Biochemist: The target is a STAS/SEC14 domain-containing protein from Inhella: MRAEINPFQSARFPAHGEVQIDWVGRMLCIRARGPFNAEFMLRATQALASIRTGRPADGLYLEWVHWMDSMLMPPEAWDRLALSVQRFVDADLHGRLNLVIAAPDVEARWLMLPRLQALWGQSRPVEVFDDLESAQRRAEAVLAAWPPLPA

The starting minibinder is: SPLLRAAQRLYARPFRRGSLTQTDMLKFRTIVYYMHETADDIEAARRAGGADEPEQLAALRDRKRRLDALMRRFMARIAQ

Predicted complex (target, then binder):
């Protein structure tokens, strides 16, 4: 008897995950709600590539990354994210600081956050926050020390 | 592990279309992947045997414990 079909390997899934991406001055605001699959991550990294063309002309910006509900992503989704991050690092077009927000009860935070810290930390400082208020105070302090956007 | 075998038997059966969402299937596959990865990492740390082995194993066993708990909560939810 030879029976063992992993249903995930043979099935196509629609995109799963939600993301909102906006510029607020020198802050690239990414708000993500998981879990995420590879189909979604392809779309998300394409949207990120498009919106990064609007980055400040002097290249000085921070990334605000807020995770909600779940941070779970399988390896094929992770690989797309990691390649996207490396592409912008290689071109020297990446953000110069990551402020990462995830409440303690976000599913799989404890699993995924160290991987994200390692991924981003190769090219920029990464600071982690349990709540929006503390992250907002830090963002304000950082942006106050940075030059204003050119007119 | 007994938890992994139980989870695999659930998915070896014919599809239970009314009991699983596509989000649930995504979560299951993802948790199983990391359970396997963690088991592999534990074995690799034991084989390497470096000065940091006790700290590495403690962290990996904590990850395994948390993944087991996550899988148990997932399985309890879908069994309803």
């Amino acid at each position: 008897m030879r029976a063992e079909i992993n249903p995930f390997q043979s099935a196509r899934f629609p995109a799963h995950g939600e993301v909102q991406i906006d510029w607020v001055g020198r802050m690239l605001c990414i708000r993500a709600r998981g879990p995420f699959n590879a189909e979604f991550m392809l779309r998300a990294t394409q949207a990120l590539a498009s919106i990064r063309t609007g980055r400040p002309a002097d290249g000085l910006y921070l990334e605000w990354v807020h995770w909600m509900d779940s941070m779970l992503m399988p390896p094929e989704a992770w690989d797309r994210l990691a390649l996207s991050v490396q592409r912008f690092v290689d071109a020297d077009l990446h953000g110069r600081l990551n402020l990462v927000i995830a409440a303690p009860d976000v599913e799989a935070r404890w699993l995924m956050l160290p991987r994200l810290q390692a991924l981003w930390g190769q090219s920029r400082p990464v600071e982690v926050f349990d709540d929006l208020e503390s992250a907002q105070r830090r963002a304000e302090a950082v942006l106050a020390a940075w030059p204003p956007l050119p007119a | 592990s007994p938890l992994l075998r139980a989870a695999q038997r659930l998915y070896a059966r014919p599809f239970r279309r009314g009991s699983l969402t596509q989000t649930d299937m995504l979560k299951f596959r993802t948790i199983v992947y990391y359970m396997h990865e963690t088991a592999d990492d534990i074995e690799a740390a034991r084989r390497a045997g470096g000065a940091d082995e006790p700290e590495q194993l403690a962290a990996l066993r904590d990850r395994k414990r948390r993944l087991d708990a996550l899988m148990r909560r997932f399985m309890a939810r879908i069994a309803q």

Structural biologist: Every structure and binding outcome here is a prediction from a modeled interface, not a measurement.

Biochemist: Do the binder mutations T30A and Y34H diminish binding?

Structural biologist: Yes, predicted binding falls. In helix 2, A30 keeps threonine's contacts, but H34 loses tyrosine's hydrogen bond to the target's M73 backbone and its contact with M112. The shorter ring probably cannot reach. The starting design remains the parent.

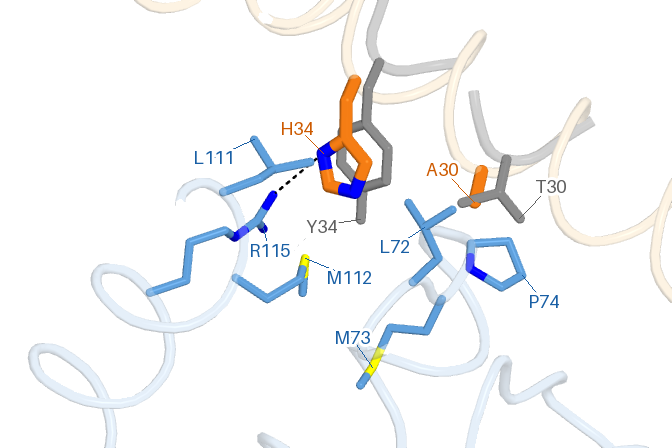
Y34H and T30A near target L72, M73, L111, M112 and R115, with old side chains gray, new ones orange and target residues blue. In every panel, a dashed line is a polar contact in that particular model; the text counts only contacts that most of the models share.

Biochemist: What is expected of Y34L with R66V?

Structural biologist: Binding is predicted to be impaired. Leucine cannot make that backbone hydrogen bond and only grazes target L111 and R115. The binder shifts, and its E37 loses a salt bridge to R115. V66, in helix 3, still meets target W110.

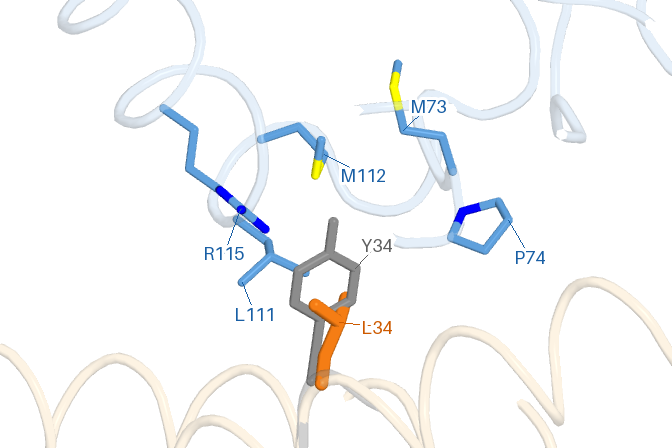
Y34L near target M73, L111, M112 and R115.

Biochemist: How would you categorize Q22H with D62E?

Structural biologist: Affinity-neutral, as modeled. The pose shifts, and residue 22 in helix 2 trades target P14 for H16, perhaps an even exchange. Neither acid at 62 makes steady contact. The parent stays.

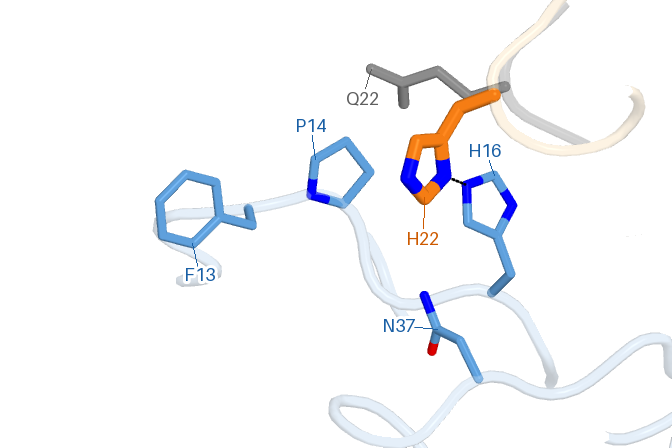
Q22H near target P14 and H16.

Biochemist: Does T23I with R66A gain or lose affinity?

Structural biologist: Neither; predicted affinity is about conserved. Isoleucine replaces a hydrogen bond to target H16 with simple packing and leaves P35, while alanine still touches target W110. Neither original side chain seems essential, but the parent keeps both.

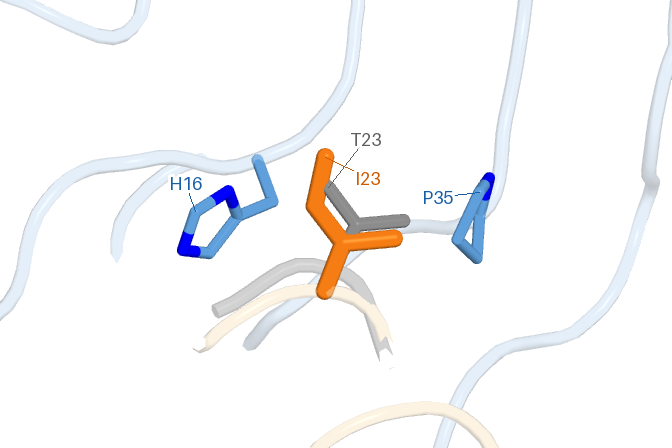
T23I near target H16 and P35.

Biochemist: Is binding diminished by R63K with L70K?

Structural biologist: Yes, in the prediction. K70 adds a salt bridge to target E107, but K63 only brushes W110 and L111, where arginine lay against them. An exposed charge pair may not repay the lost packing.

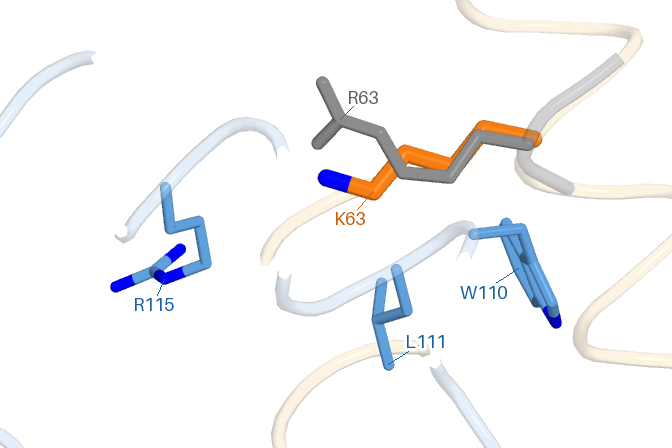
R63K near target W110, L111 and R115.

Biochemist: What is the outlook for T30S with E37R?

Structural biologist: Predicted binding is weaker than the parent's. Serine keeps target L72 but loses M73. R37 replaces a salt bridge to target R115 with neighboring positive charges, making repulsion a plausible cause.

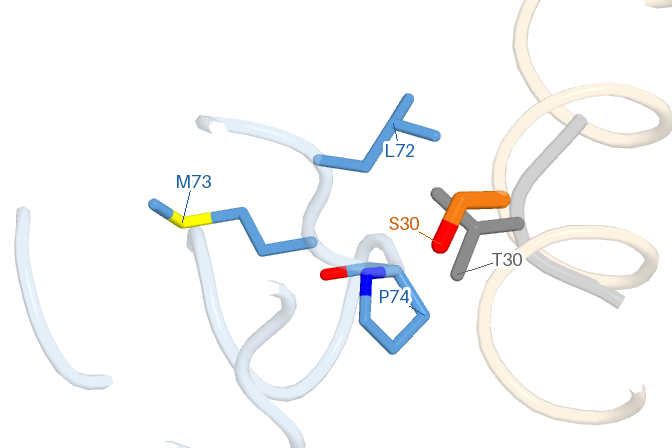
T30S near target L72 and M73.

Biochemist: Which category fits R29M with L67E?

Structural biologist: Affinity-reducing, by prediction. Residue 29 loses its salt bridge to target E76, residue 67 trades leucine's hold on target W110 for a carboxylate that scarcely reaches it, and the pose shifts. Either mutation could be responsible.

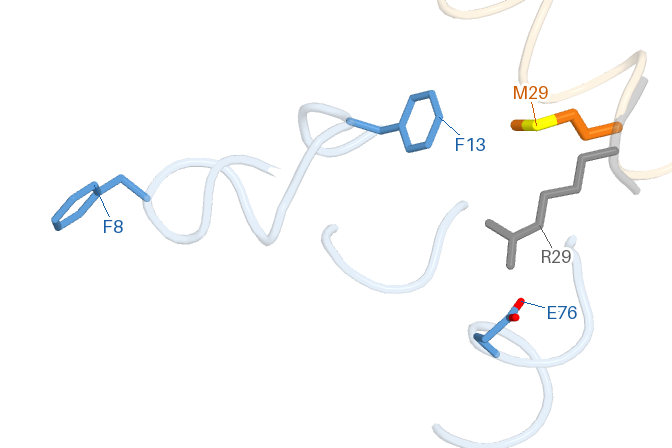
R29M near target F8, F13 and E76.

Biochemist: Does R29Y alone gain or lose affinity?

Structural biologist: It gains predicted affinity and becomes the parent. Tyrosine replaces the salt bridge to target E76 with a hydrogen bond and lays its ring against P74 and P75. Aromatic rings suit proline surfaces, so it probably adds packing while retaining a polar partner.

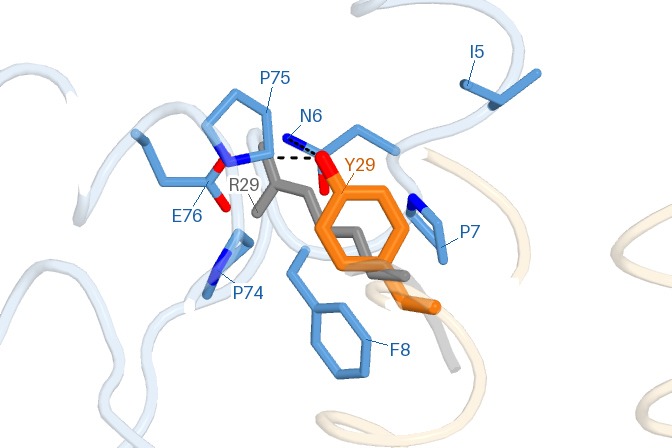
R29Y near target P74, P75 and E76.

Biochemist: Do L26R and I31V diminish binding?

Structural biologist: Yes, modeled binding drops. L26 nestles among target H16, P35, N37 and P74; arginine abandons them for a salt bridge with E39. The smaller V31 hardly reaches target L72, and the binder shifts. Losing leucine's close fit probably matters.

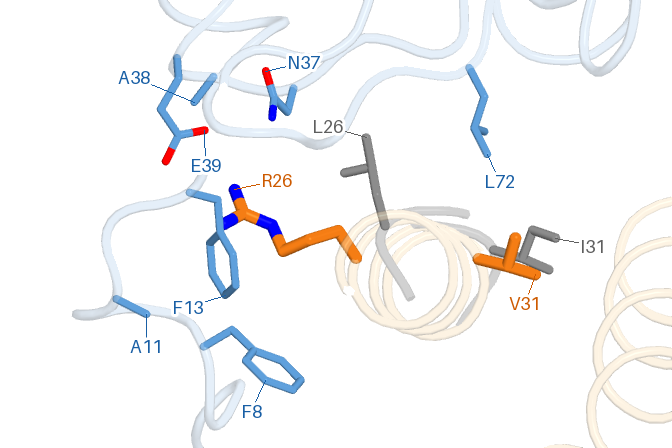
L26R and I31V near target N37, E39 and L72.

Biochemist: What is expected of M25I with R63W?

Structural biologist: Computed binding is impaired relative to the parent. Residue 25 has no steady contact either way, and W63 keeps target W110 and L111 while removing a positive charge near R115. These contacts do not explain the decline.

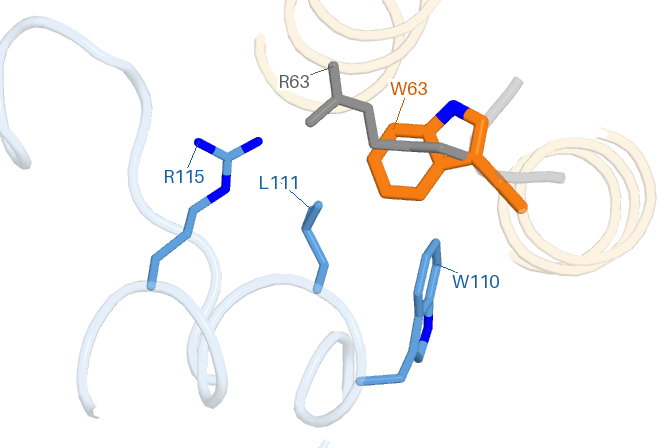
R63W near target W110, L111 and R115.

Biochemist: How do you classify L26Q with Y34W?

Structural biologist: Strongly affinity-reducing, as computed. W34 preserves tyrosine's contacts. Q26 hydrogen-bonds to target H16 and N37 but leaves P35 and P74, and as the pose shifts, binder T23 and K27 also lose P35. I suspect the polar residue at 26, though tryptophan's bulk could contribute.

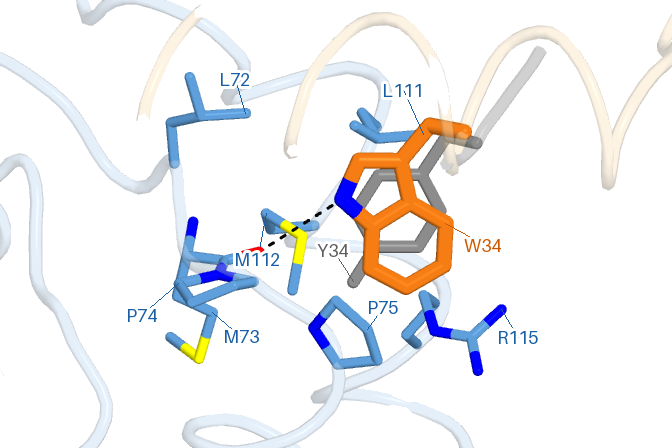
Y34W near target M73, L111, M112 and R115.

Biochemist: Does Q8T with L70F gain or lose affinity?

Structural biologist: It is predicted to gain, and both mutations carry forward. Where leucine meets only target E107, F70 also reaches L72, A108 and W110. T8, in helix 1, merely skims target I5, N6 and P7, so the broader ring is the likelier contributor.

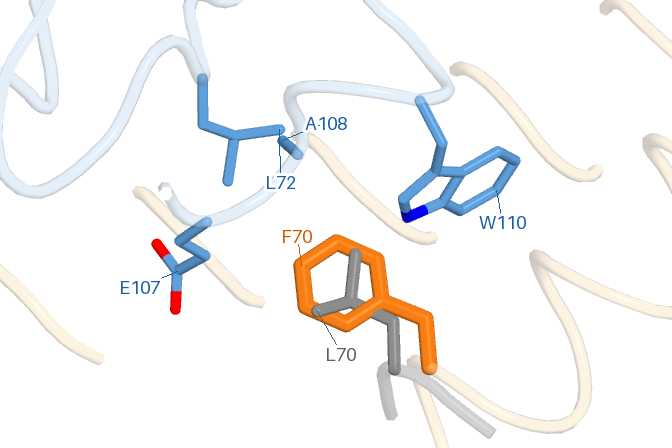
L70F near target L72, E107, A108 and W110.

Biochemist: Is binding diminished with M25E and R66Y?

Structural biologist: No, it is predicted to be about the same. E25 meets target F13, and Y66 adds L111 to W110, but binder L67 and F70 lose W110. Packing seems merely redistributed, and the parent stays.

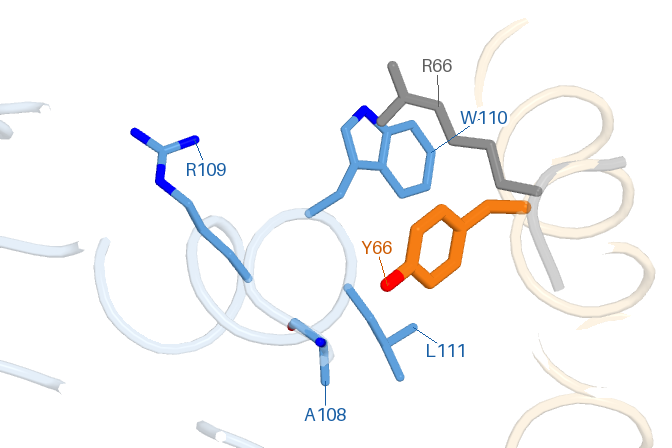
R66Y near target W110 and L111.

Biochemist: What is the outlook for Q22Y with T30S?

Structural biologist: Binding is predicted to improve, making this the parent. Y22 leaves target P14 to settle among F8, F13 and H16 and hydrogen-bond to N37. S30 keeps L72 but gives up M73 and P74. Tyrosine's fit among those rings plausibly drives the gain, though it is not tested alone.

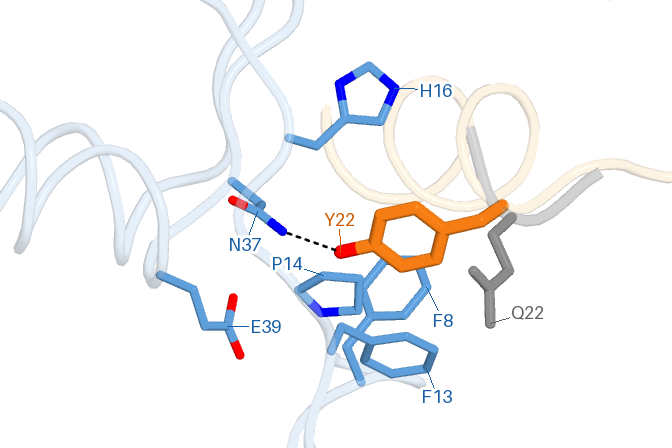
Q22Y near target F8, F13, H16 and N37.

Biochemist: How would you categorize the binder's P14L with A45V?

Structural biologist: Affinity-enhancing in the model, so both are kept. Neither position steadily touches the target before or after, so contacts offer no explanation. Replacing proline might steady helix 1, but that is conjecture.

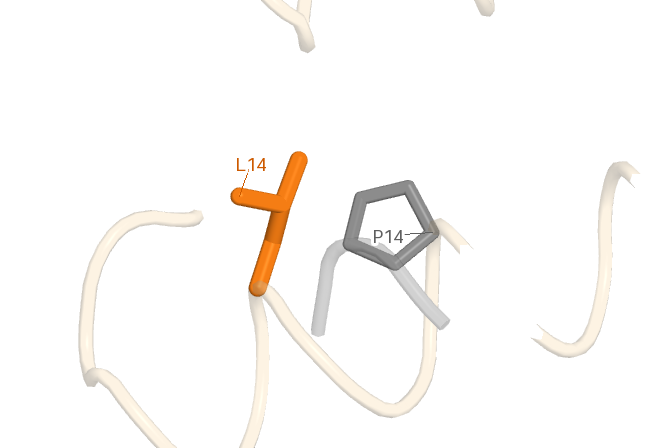
P14L, with the old binder overlaid on the new pose and no target residue near enough to draw.

Biochemist: Does M25I with R66E gain or lose affinity?

Structural biologist: Neither; expected affinity holds roughly level, and the parent stays. Isoleucine sits closer against target F8, and glutamate still meets W110. Position 66 apparently tolerates even a charge reversal.

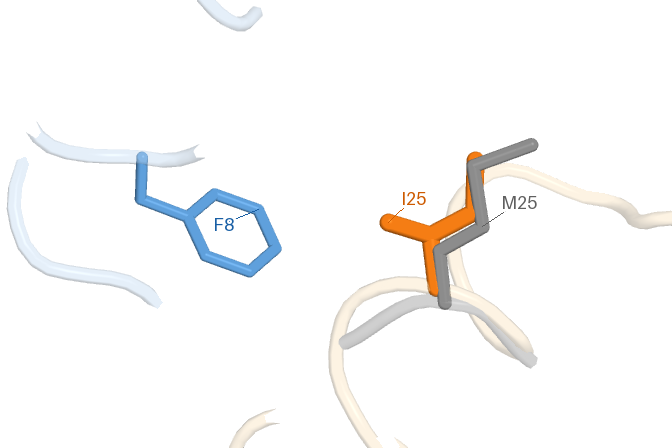
M25I near target F8.

Biochemist: Do R63A and F70L diminish binding?

Structural biologist: Yes, according to the model. A63 loses target L111, and L70 loses L72 and W110, keeping only E107. Both smaller side chains probably leave this hydrophobic patch less well covered.

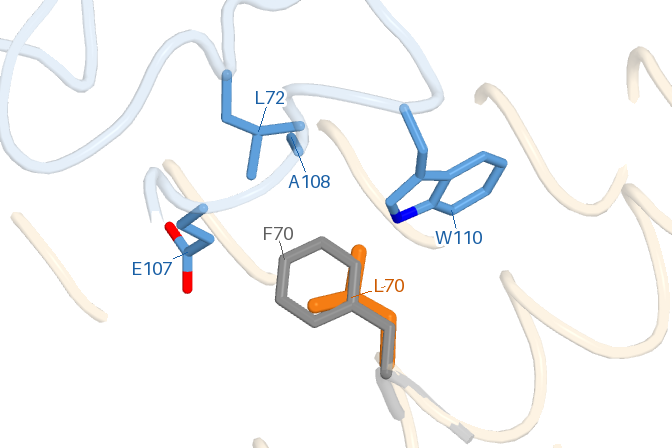
F70L near target L72, E107 and W110.

Biochemist: What is expected of L67D alone?

Structural biologist: Binding is expected to be impaired. Leucine rests against target W110 and L111, whereas aspartate makes only glancing contact. Together with the earlier glutamate design, this suggests that acids suit this greasy surface poorly.

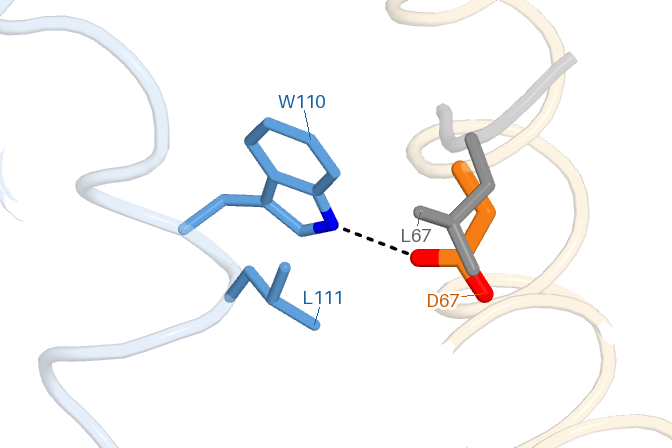
L67D near target W110 and L111.

Biochemist: Which category fits S30M with R63L?

Structural biologist: Strongly affinity-reducing, by prediction. Methionine reaches beyond target L72 to M73, P74, L111 and M112, while residue 63 trades L111 for W110. The pose shifts, and binder T23 loses target H16 and P35. Methionine may wedge helix 2 out of place, though R63L could share the blame.

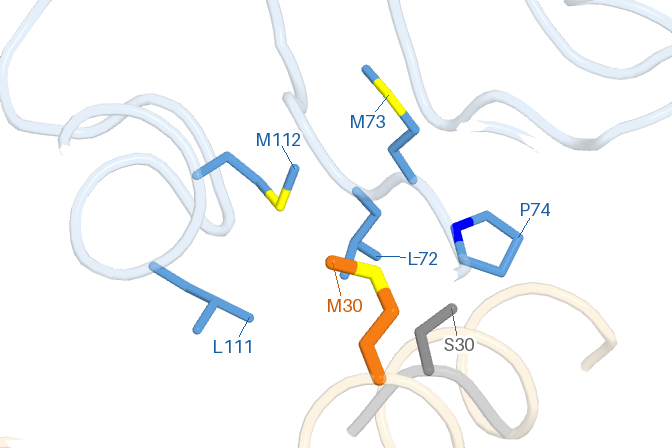
S30M near target L72, M73, P74, L111 and M112.

Biochemist: Which design is best overall?

Structural biologist: The one carrying Q8T, P14L, Q22Y, R29Y, T30S, A45V and L70F, predicted to bind far better than the start: SPLLRAATRLYARLFRRGSLTYTDMLKFYSIVYYMHETADDIEAVRRAGGADEPEQLAALRDRKRRLDAFMRRFMARIAQ

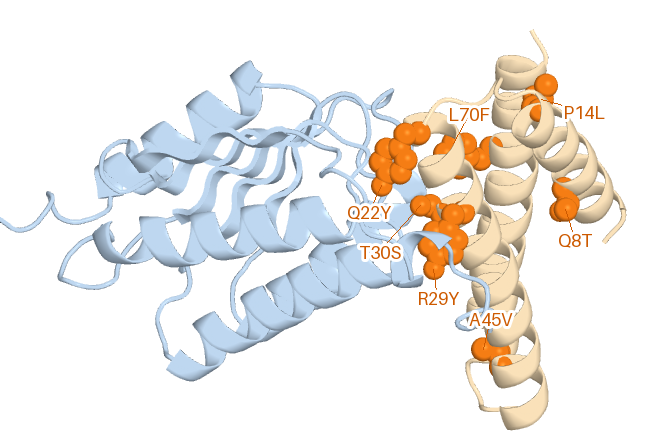
The final complex, with the target pale blue, the binder pale orange and side chains that differ from the start as orange spheres.

Biochemist: What does this target want from a binder?

Structural biologist: The predictions favor aromatic and hydrophobic packing backed by well-placed hydrogen bonds. On binder helix 2, that means Y22 among target F8, F13 and H16; L26 against P35 and P74; Y29 along P74, P75 and E76; and Y34 reaching the M73 backbone. A small residue fits at 30, while binder K27 and E37 pair with target E107 and R115. On helix 3, they favor L67 and F70 around target W110, and retaining R63, with latitude at 66.

They disfavor acids at 67 and, less certainly because those mutations come in pairs, polar residues at 26, bulk at 30, shorter side chains at 34 and positive charge at 37. Extra contacts offer no guarantee, especially when the binder shifts and loses existing ones.